# Tuning a minibinder against a LytR/AlgR family regulator

The target is a LytR/AlgR family response regulator transcription factor from an unclassified Aquirufa, possibly just one domain of it.

Target sequence: MKTTLKLPELQSCLISDVIYIEGKSNYSIIYTKTAEPITMAKTLKKFESQLRLHPFLRIHKSYLINQAHLTSQSLSPENSLQLSNGTILPVSRRKREQIKKSL

The binder is a 92-residue, three-helix minibinder.

Starting sequence: MSEKELIKSIKLFKRFIKEIQKVLDSDLSNKEKKRRIEKITPKFWAEYLKNHPYVFILDDDDVPKEVKKILQEMFDKVEKRVEKLYEKDEDQ

Backbone model:
Amino acid sequence: MKTTLKLPELQSCLISDVIYIEGKSNYSIIYTKTAEPITMAKTLKKFESQLRLHPFLRIHKSYLINQAHLTSQSLSPENSLQLSNGTILPVSRRKREQIKKSL
Amino acid sequence: MSEKELIKSIKLFKRFIKEIQKVLDSDLSNKEKKRRIEKITPKFWAEYLKNHPYVFILDDDDVPKEVKKILQEMFDKVEKRVEKLYEKDEDQ
Repeated sequence: MKTTLKLPELQSCLISDVIYIEGKSNYSIIYTKTAEPITMAKTLKKFESQLRLHPFLRIHKSYLINQAHLTSQSLSPENSLQLSNGTILPVSRRKREQIKKSL
Repeated sequence: MSEKELIKSIKLFKRFIKEIQKVLDSDLSNKEKKRRIEKITPKFWAEYLKNHPYVFILDDDDVPKEVKKILQEMFDKVEKRVEKLYEKDEDQ
């Protein structure tokens, strides 16, 4: 049995497939490795709480990233974080150093 | 290829679960429990991901099914308790 993120309407996605979650005003977009992005009427704060024991980091008010999808190459751009799908996100110096130590 | 690294990752994950369980079982306030969990969790993942990138241990087919089932049961119990701890703040 795989570890899944529970979604409405009996949908699920593997937590390990989630690359990052983007928060909007009153909804969030889940970006996954294998499927189209999923839009959820759920705040980023609620996702952060649900994923508390998983390797997710709040790097920005709008971004919750999954450290399991990072490599040393994710740190190639300066002052930012490149995700496995090519997306480049802003990251503070402190969070970048924390991520660097885990790579 | 290292079965030694897999065994290390299993031990790290089990220790992580037990550390979280100890916090949840303590007499600490909910605020302090949250602070402890938020300190423990990234420290564990920082160490774990050096040995086991890209694959959550419970999803790793190289982990024997019997071990995975035990770890899954342990993790599910603490995860539910942690979720409830944080959901009380979500009521606002």

The site centers on a target loop made of R52, L53, H54 and P55. Binder residues F16, I20, T41, F75 and V82 gather around target L53, while binder W45 hydrogen-bonds to its backbone.

All structures and binding effects here are computed, and only experiments could confirm them. Each variant mutates the best binder so far, called the baseline. Residues belong to the binder unless labelled as the target's.

## Variant 1

Q: What does W45L + A46H + F56L + D59G do?

A: It brings a predicted loss. L45 still touches target P55, but lacks the ring NH that bonded to the backbone of target L53. L56 lets go of target T3 and H54, and H46 and G59 make only glancing contacts. Any of these changes could contribute.

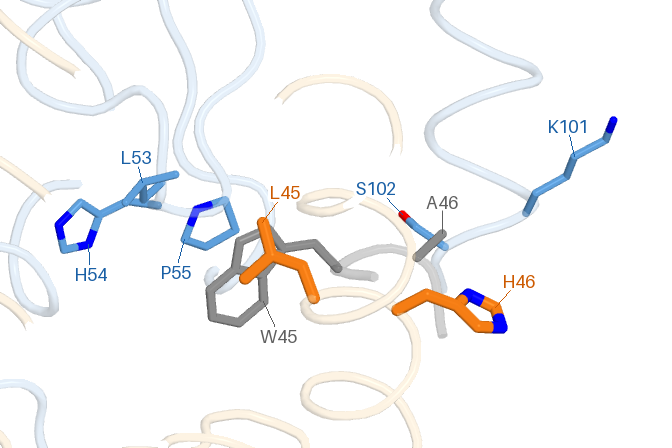
W45L and A46H near target L53, P55 and S102, with old side chains in gray, new ones in orange and target residues in blue. These views use one predicted model apiece and draw its polar contacts as dashes; a bond that most other predictions lack is treated as absent in the text.

## Variant 2

Q: How does Y54K + F56S fare?

A: Predicted affinity is about unchanged. Y54 lay against target A68, H69 and T71, a patch that K54 only brushes, and S56 gives up target T3 and H54. Neither loop aromatic appears essential.

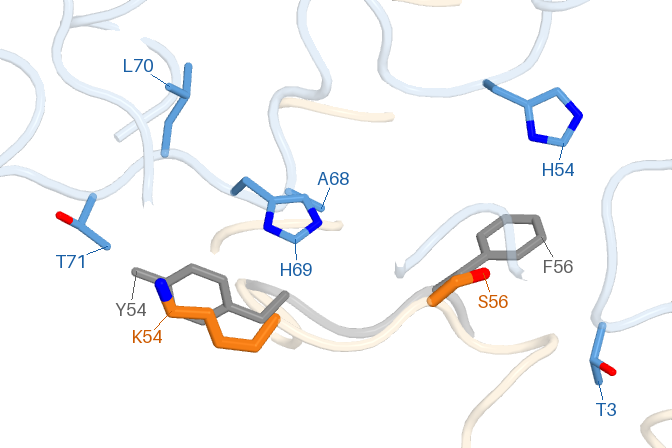
Y54K and F56S with target T3, H54, A68, H69 and T71.

## Variant 3

Q: What comes of F16W + A46L + E90T?

A: It ranks lower. W16 and L46 keep the contacts with target L53 and S102, respectively, while position 90 switches from target K46 to target K45. Elsewhere, I37 loses target R52 and L49 loses target Q67, so the bulkier side chains may disturb the fit.

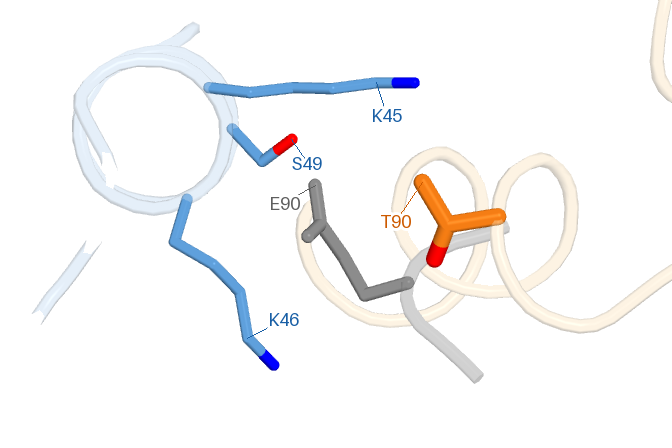
E90T beside target K45, K46 and S49.

## Variant 4

Q: Where does Y54F + V82K + Y86E rank?

A: Far lower, with no reliable binding pose. In helix 3, V82 sat against target R52 and L53, and Y86 against target S49 and R52. Since position 54 tolerated lysine, the new charges at these two packing positions are the likelier cause.

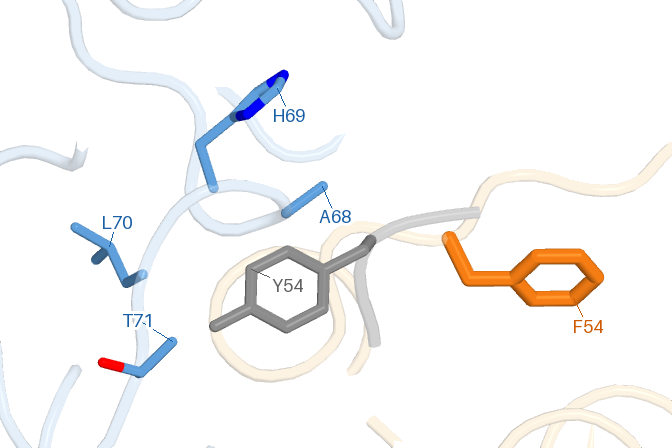
Y54F overlaid on the baseline pose, near target A68, H69 and T71.

## Variant 5

Q: Does F16H + L49Y + E79D + Y86V help or hurt?

A: It is expected to hurt badly, and the binder's placement becomes uncertain. Histidine is a more polar neighbor for target L53, and the shorter D79 may not reach target H54, which E79 hydrogen-bonded. Neither effect is isolated.

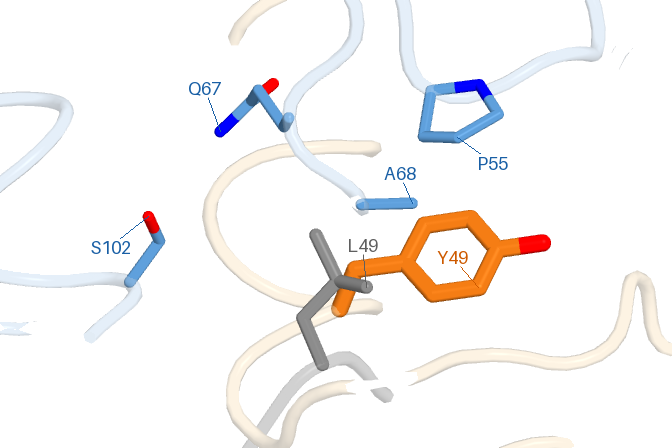
L49Y among target P55, Q67, A68 and S102.

## Variant 6

Q: What happens with F16E + E38N + L58A + E90K?

A: Predicted affinity is much lower, and no dependable pose emerges. F16E puts a charge where a ring covered the hydrophobic target L53, and E90K may repel target K46. Both are plausible penalties.

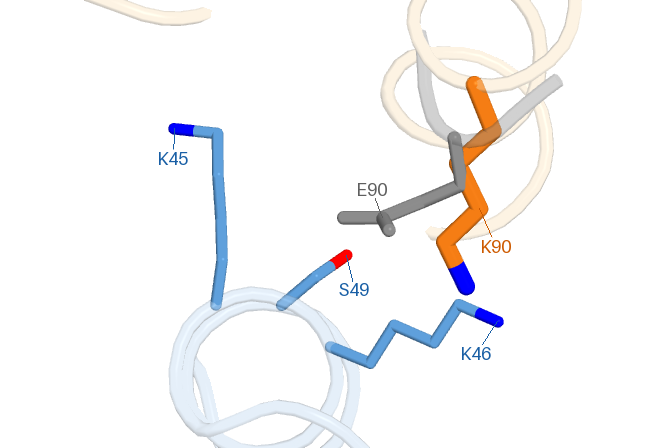
E90K near target K45, K46 and S49.

## Variant 7

Q: How does E38K + D59E + F75E + E83Q compare?

A: It ranks about level with the baseline, in a shifted pose. E75 leaves target L53 and H54 to bond with the backbone of target M1. K38 loses target R52, Q83 picks it up, and E59 rests on target T3 without the former hydrogen bond. The new contacts may offset the lost ones.

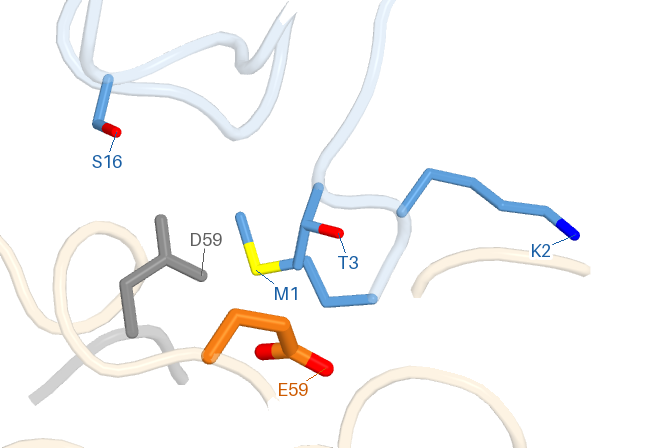
D59E with target M1, K2, T3 and S16.

## Variant 8

Q: What is the effect of T41D + Y54I?

A: A large predicted loss. In helix 2, D41 no longer contacts target L53, and W45 loses its bond to that residue's backbone. I54 also disengages, but variant 2 weakened that contact at no evident cost. Suspicion therefore falls on placing a carboxylate beside the target's leucine.

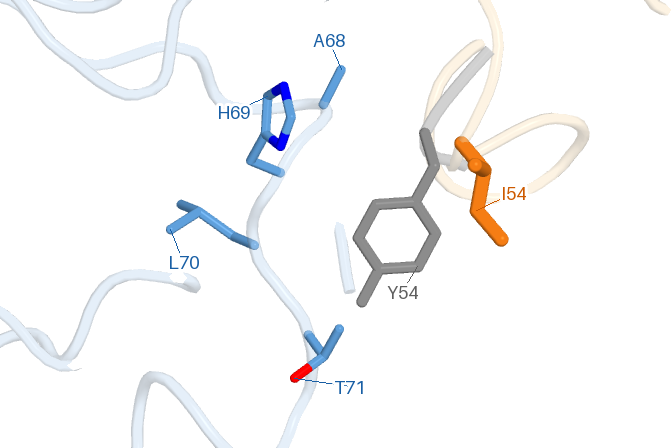
Y54I near target A68, H69, L70 and T71.

## Variant 9

Q: What does L49V + D59E change?

A: Very little in predicted affinity. The shorter V49 loses target Q67 and A68, while E59 trades target T3 for hydrogen bonds with target I15 and S16. The two effects may cancel, or both may be small.

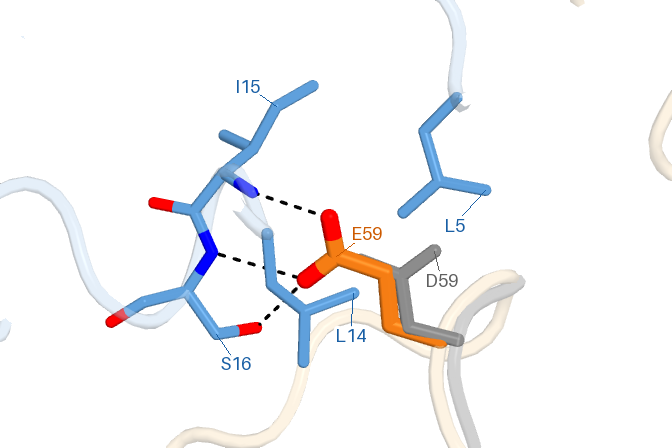
D59E near target L14, I15 and S16, with the old binder overlaid on the new pose.

## Variant 10

Q: How does I20E + L58Q + D61L + E90N do?

A: It ranks far lower and cannot be placed reliably. I20E charges another neighbor of target L53, and D61L removes the acid that paired with target K2. Either could be costly.

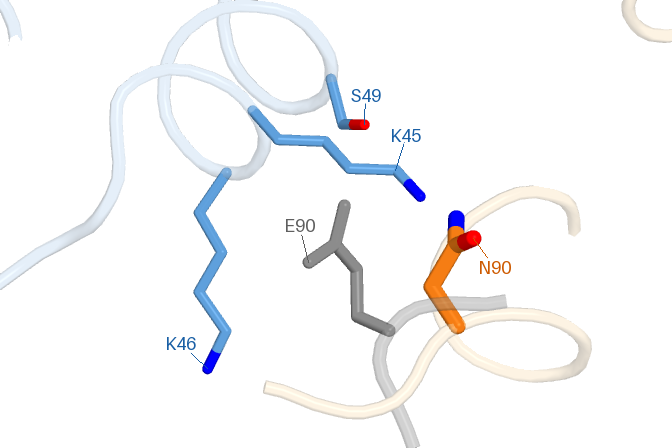
E90N overlaid on the baseline pose, beside target K45, K46 and S49.

## Variant 11

Q: What follows from V63I + Q72R?

A: A predicted gain, making this the new baseline. Q72 in helix 3 only grazed target T3, whereas the longer arginine hydrogen-bonds to it and to the backbone of target M1. Position 63 has no lasting target contact before or after, so R72 is the likelier contributor, though it is not tested alone.

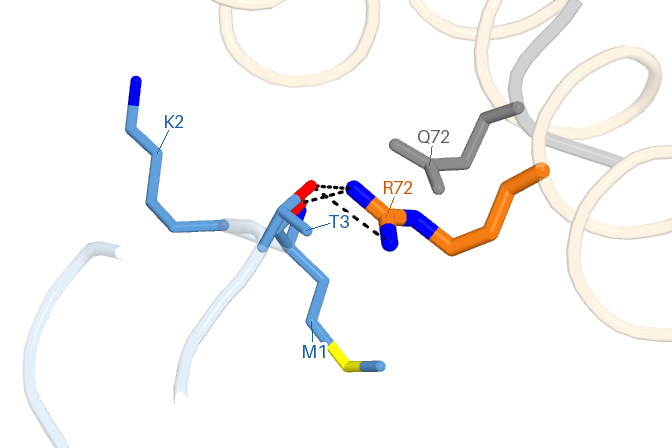
Q72R with target M1, K2 and T3.

## Variant 12

Q: Does F16V + E79Q help or hurt?

A: It is expected to hurt greatly. The small V16 loses target L53, and so do I20, T41 and V82. Q79 swaps its bond with target H54 for the backbone of target S49 and Q50. The phenylalanine may hold the hydrophobic cluster together, although E79Q could share the blame.

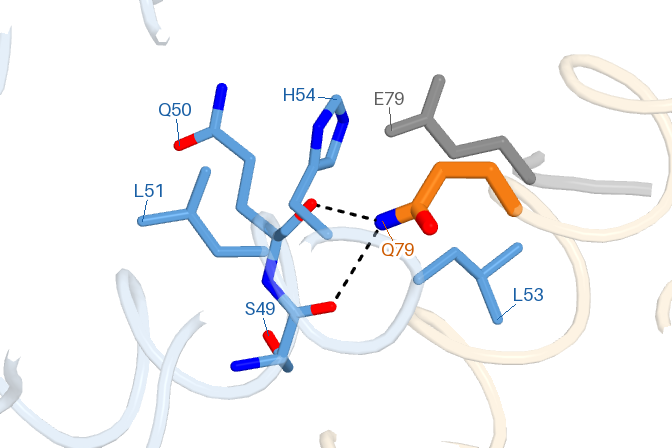
E79Q among target S49, Q50, L53 and H54.

## Variant 13

Q: Where does I20V + I37V + E90A land?

A: About even with the baseline. V20 still reaches target L53 and V37 target R52, suggesting that slightly smaller hydrophobic side chains suffice. A90 mostly withdraws from target K45 and K46.

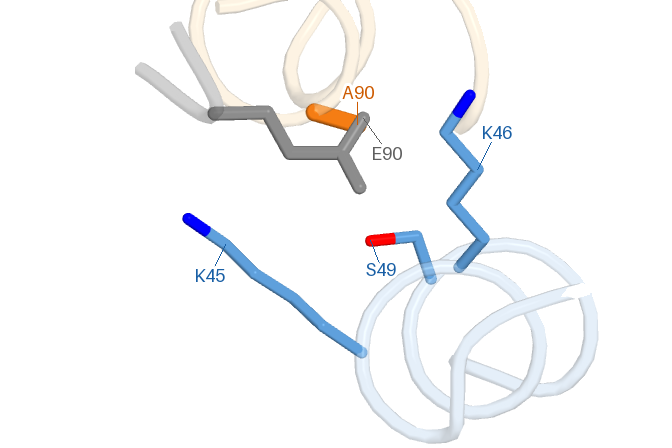
E90A beside target K45, K46 and S49.

## Variant 14

Q: What does A46K + F56Y + D62N do?

A: Predicted affinity is higher, and all three mutations join the baseline. A46 touched target S102, while the longer K46 lies against target L103 and donates a hydrogen bond to its backbone. Y56 keeps target T3 and H54, and N62 stays off the interface. The lysine is a plausible but unproven source of the gain.

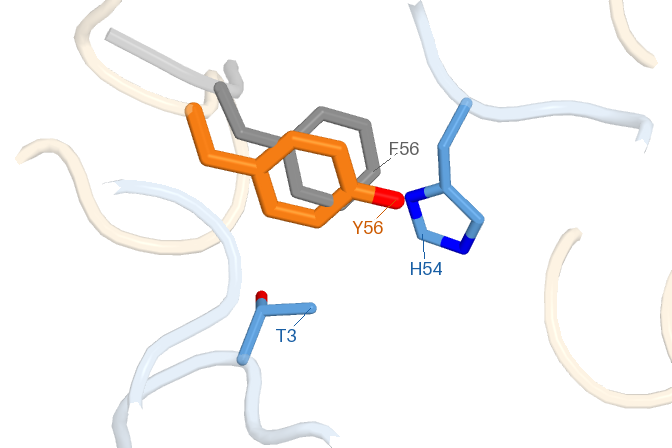
F56Y with target T3 and H54.

## Variant 15

Q: How does W45L + L58T + F75W + V82Y fare?

A: The predicted loss is large, with no trustworthy pose. W45L again removes the hydrogen-bond donor for target L53, and the bigger side chains at 75 and 82 may crowd that same leucine.

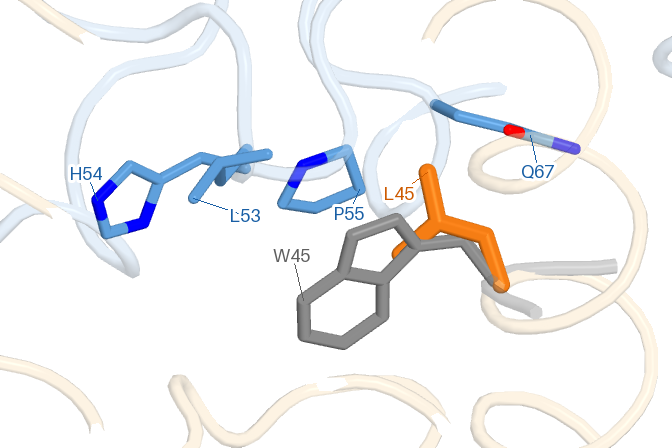
W45L overlaid on the baseline pose, near target L53, H54 and P55.

## Variant 16

Q: What comes of E38D + L49F + Y56S + E83I?

A: The ranking hardly moves, though the pose does. D38 forms a salt bridge with target R52, and F49 adds contact with target P55. Meanwhile, S56 disengages, and I83 keeps target Q50 but loses target S49. These trades may balance out.

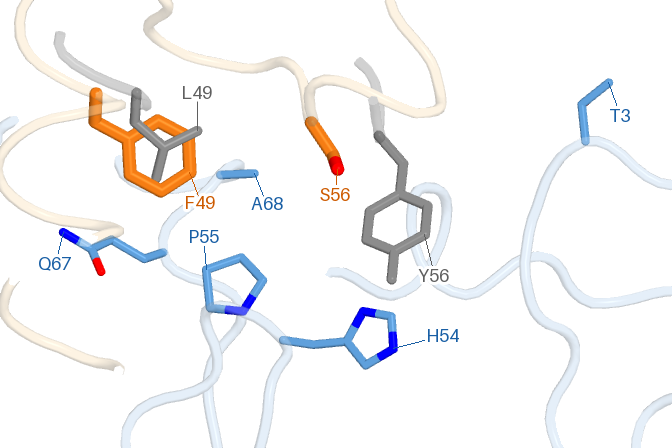
L49F and Y56S with target T3, H54, P55, Q67 and A68.

## Variant 17

Q: How does H52P + Y86F compare?

A: Predicted affinity stays about the same. F86 rests on target S49 and R52 just as tyrosine did, so the hydroxyl seems dispensable. Binder position 52 makes no stable target contact in either form.

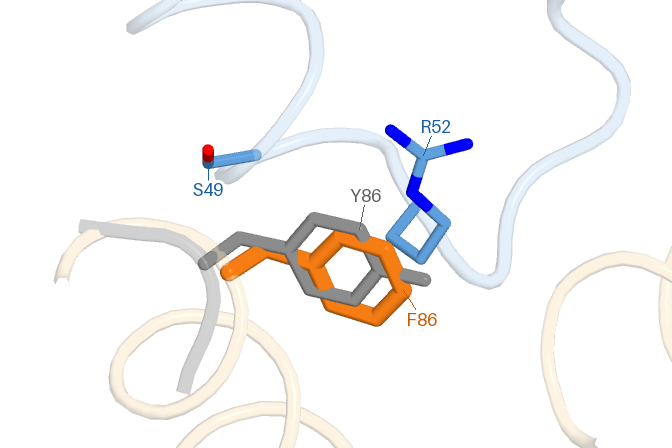
Y86F beside target S49 and R52.

## Variant 18

Q: What is the effect of L12M + P42S + E83I + Y86F?

A: It ranks higher and becomes the baseline. P42 simply touched target S102, whereas S42 hydrogen-bonds to it, and removing proline may also suit helix 2. I83 holds target Q50, F86 holds target S49 and R52, and M12 stays off the interface. Elsewhere, binder K46 gains a bond to the backbone of target K101, and D59 moves to target S16. E83I and Y86F each appeared in neutral variants, which points toward P42S without isolating it.

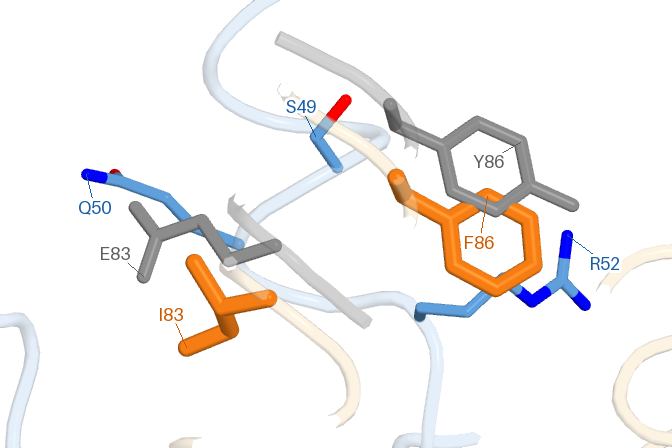
Y86F and E83I with target S49, Q50 and R52.

## Variant 19

Q: What happens with E38T + W45R + D59L + V82W?

A: Predicted affinity is far lower, and the pose is unresolved. R45 puts a charge where tryptophan covered target H54 and P55, and W82 may be too large beside target R52 and L53. The L59 side chain also cannot hydrogen-bond to target S16.

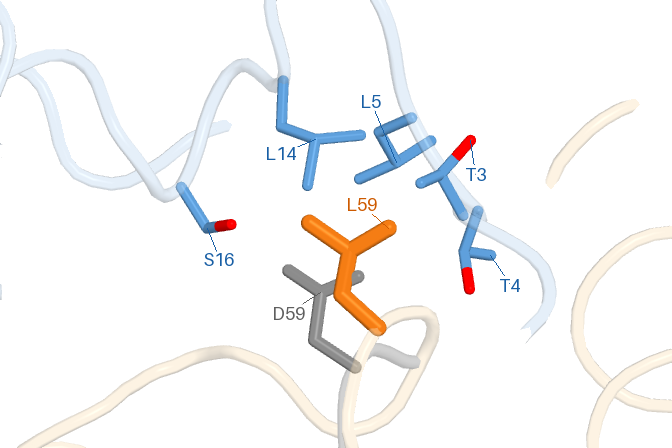
D59L overlaid on the baseline pose, near target T3, L5 and S16.

## What this target wants

Variant 18 is the best design, ranking far higher than the start. It carries L12M + P42S + A46K + F56Y + D62N + V63I + Q72R + E83I + Y86F, and its interface is confidently predicted.

Final sequence: MSEKELIKSIKMFKRFIKEIQKVLDSDLSNKEKKRRIEKITSKFWKEYLKNHPYVYILDDDNIPKEVKKILREMFDKVEKRVIKLFEKDEDQ

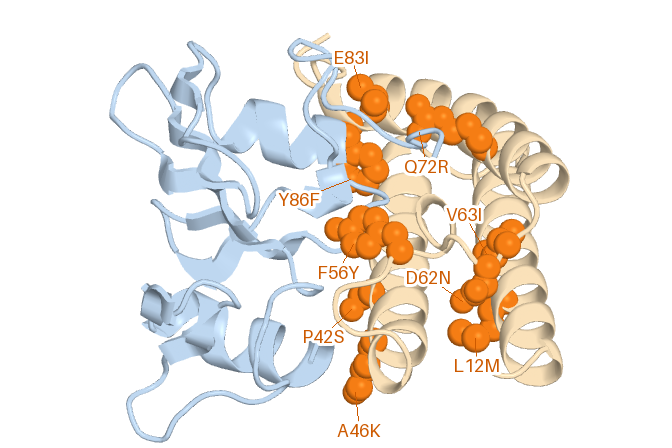
The final complex, with the target in pale blue, the binder in pale orange and side chains that differ from the start as orange spheres.

The predictions favor a snug, largely hydrophobic pocket for target L53, built from phenylalanine at 16, isoleucine or valine at 20, threonine at 41 and a compact valine at 82. Beside it, they favor W45 bonding to that leucine's backbone and an aromatic ring at 86 over target S49 and R52. F75 and E79 meet target H54, although one shifted pose manages without those contacts.

Around this core, the higher-ranked designs add hydrogen-bond donors. In the final model, S42 and K46 engage the target's C-terminal residues, and R72 bonds to the backbone of target T4. Positions 49, 54, 56, 59 and 90 look more forgiving.

Because mutations always came in groups, these preferences are inferences. Still, the predictions consistently argue against replacing F16 or W45, putting a charge at 20, 41 or 82, or forcing a large ring into position 82.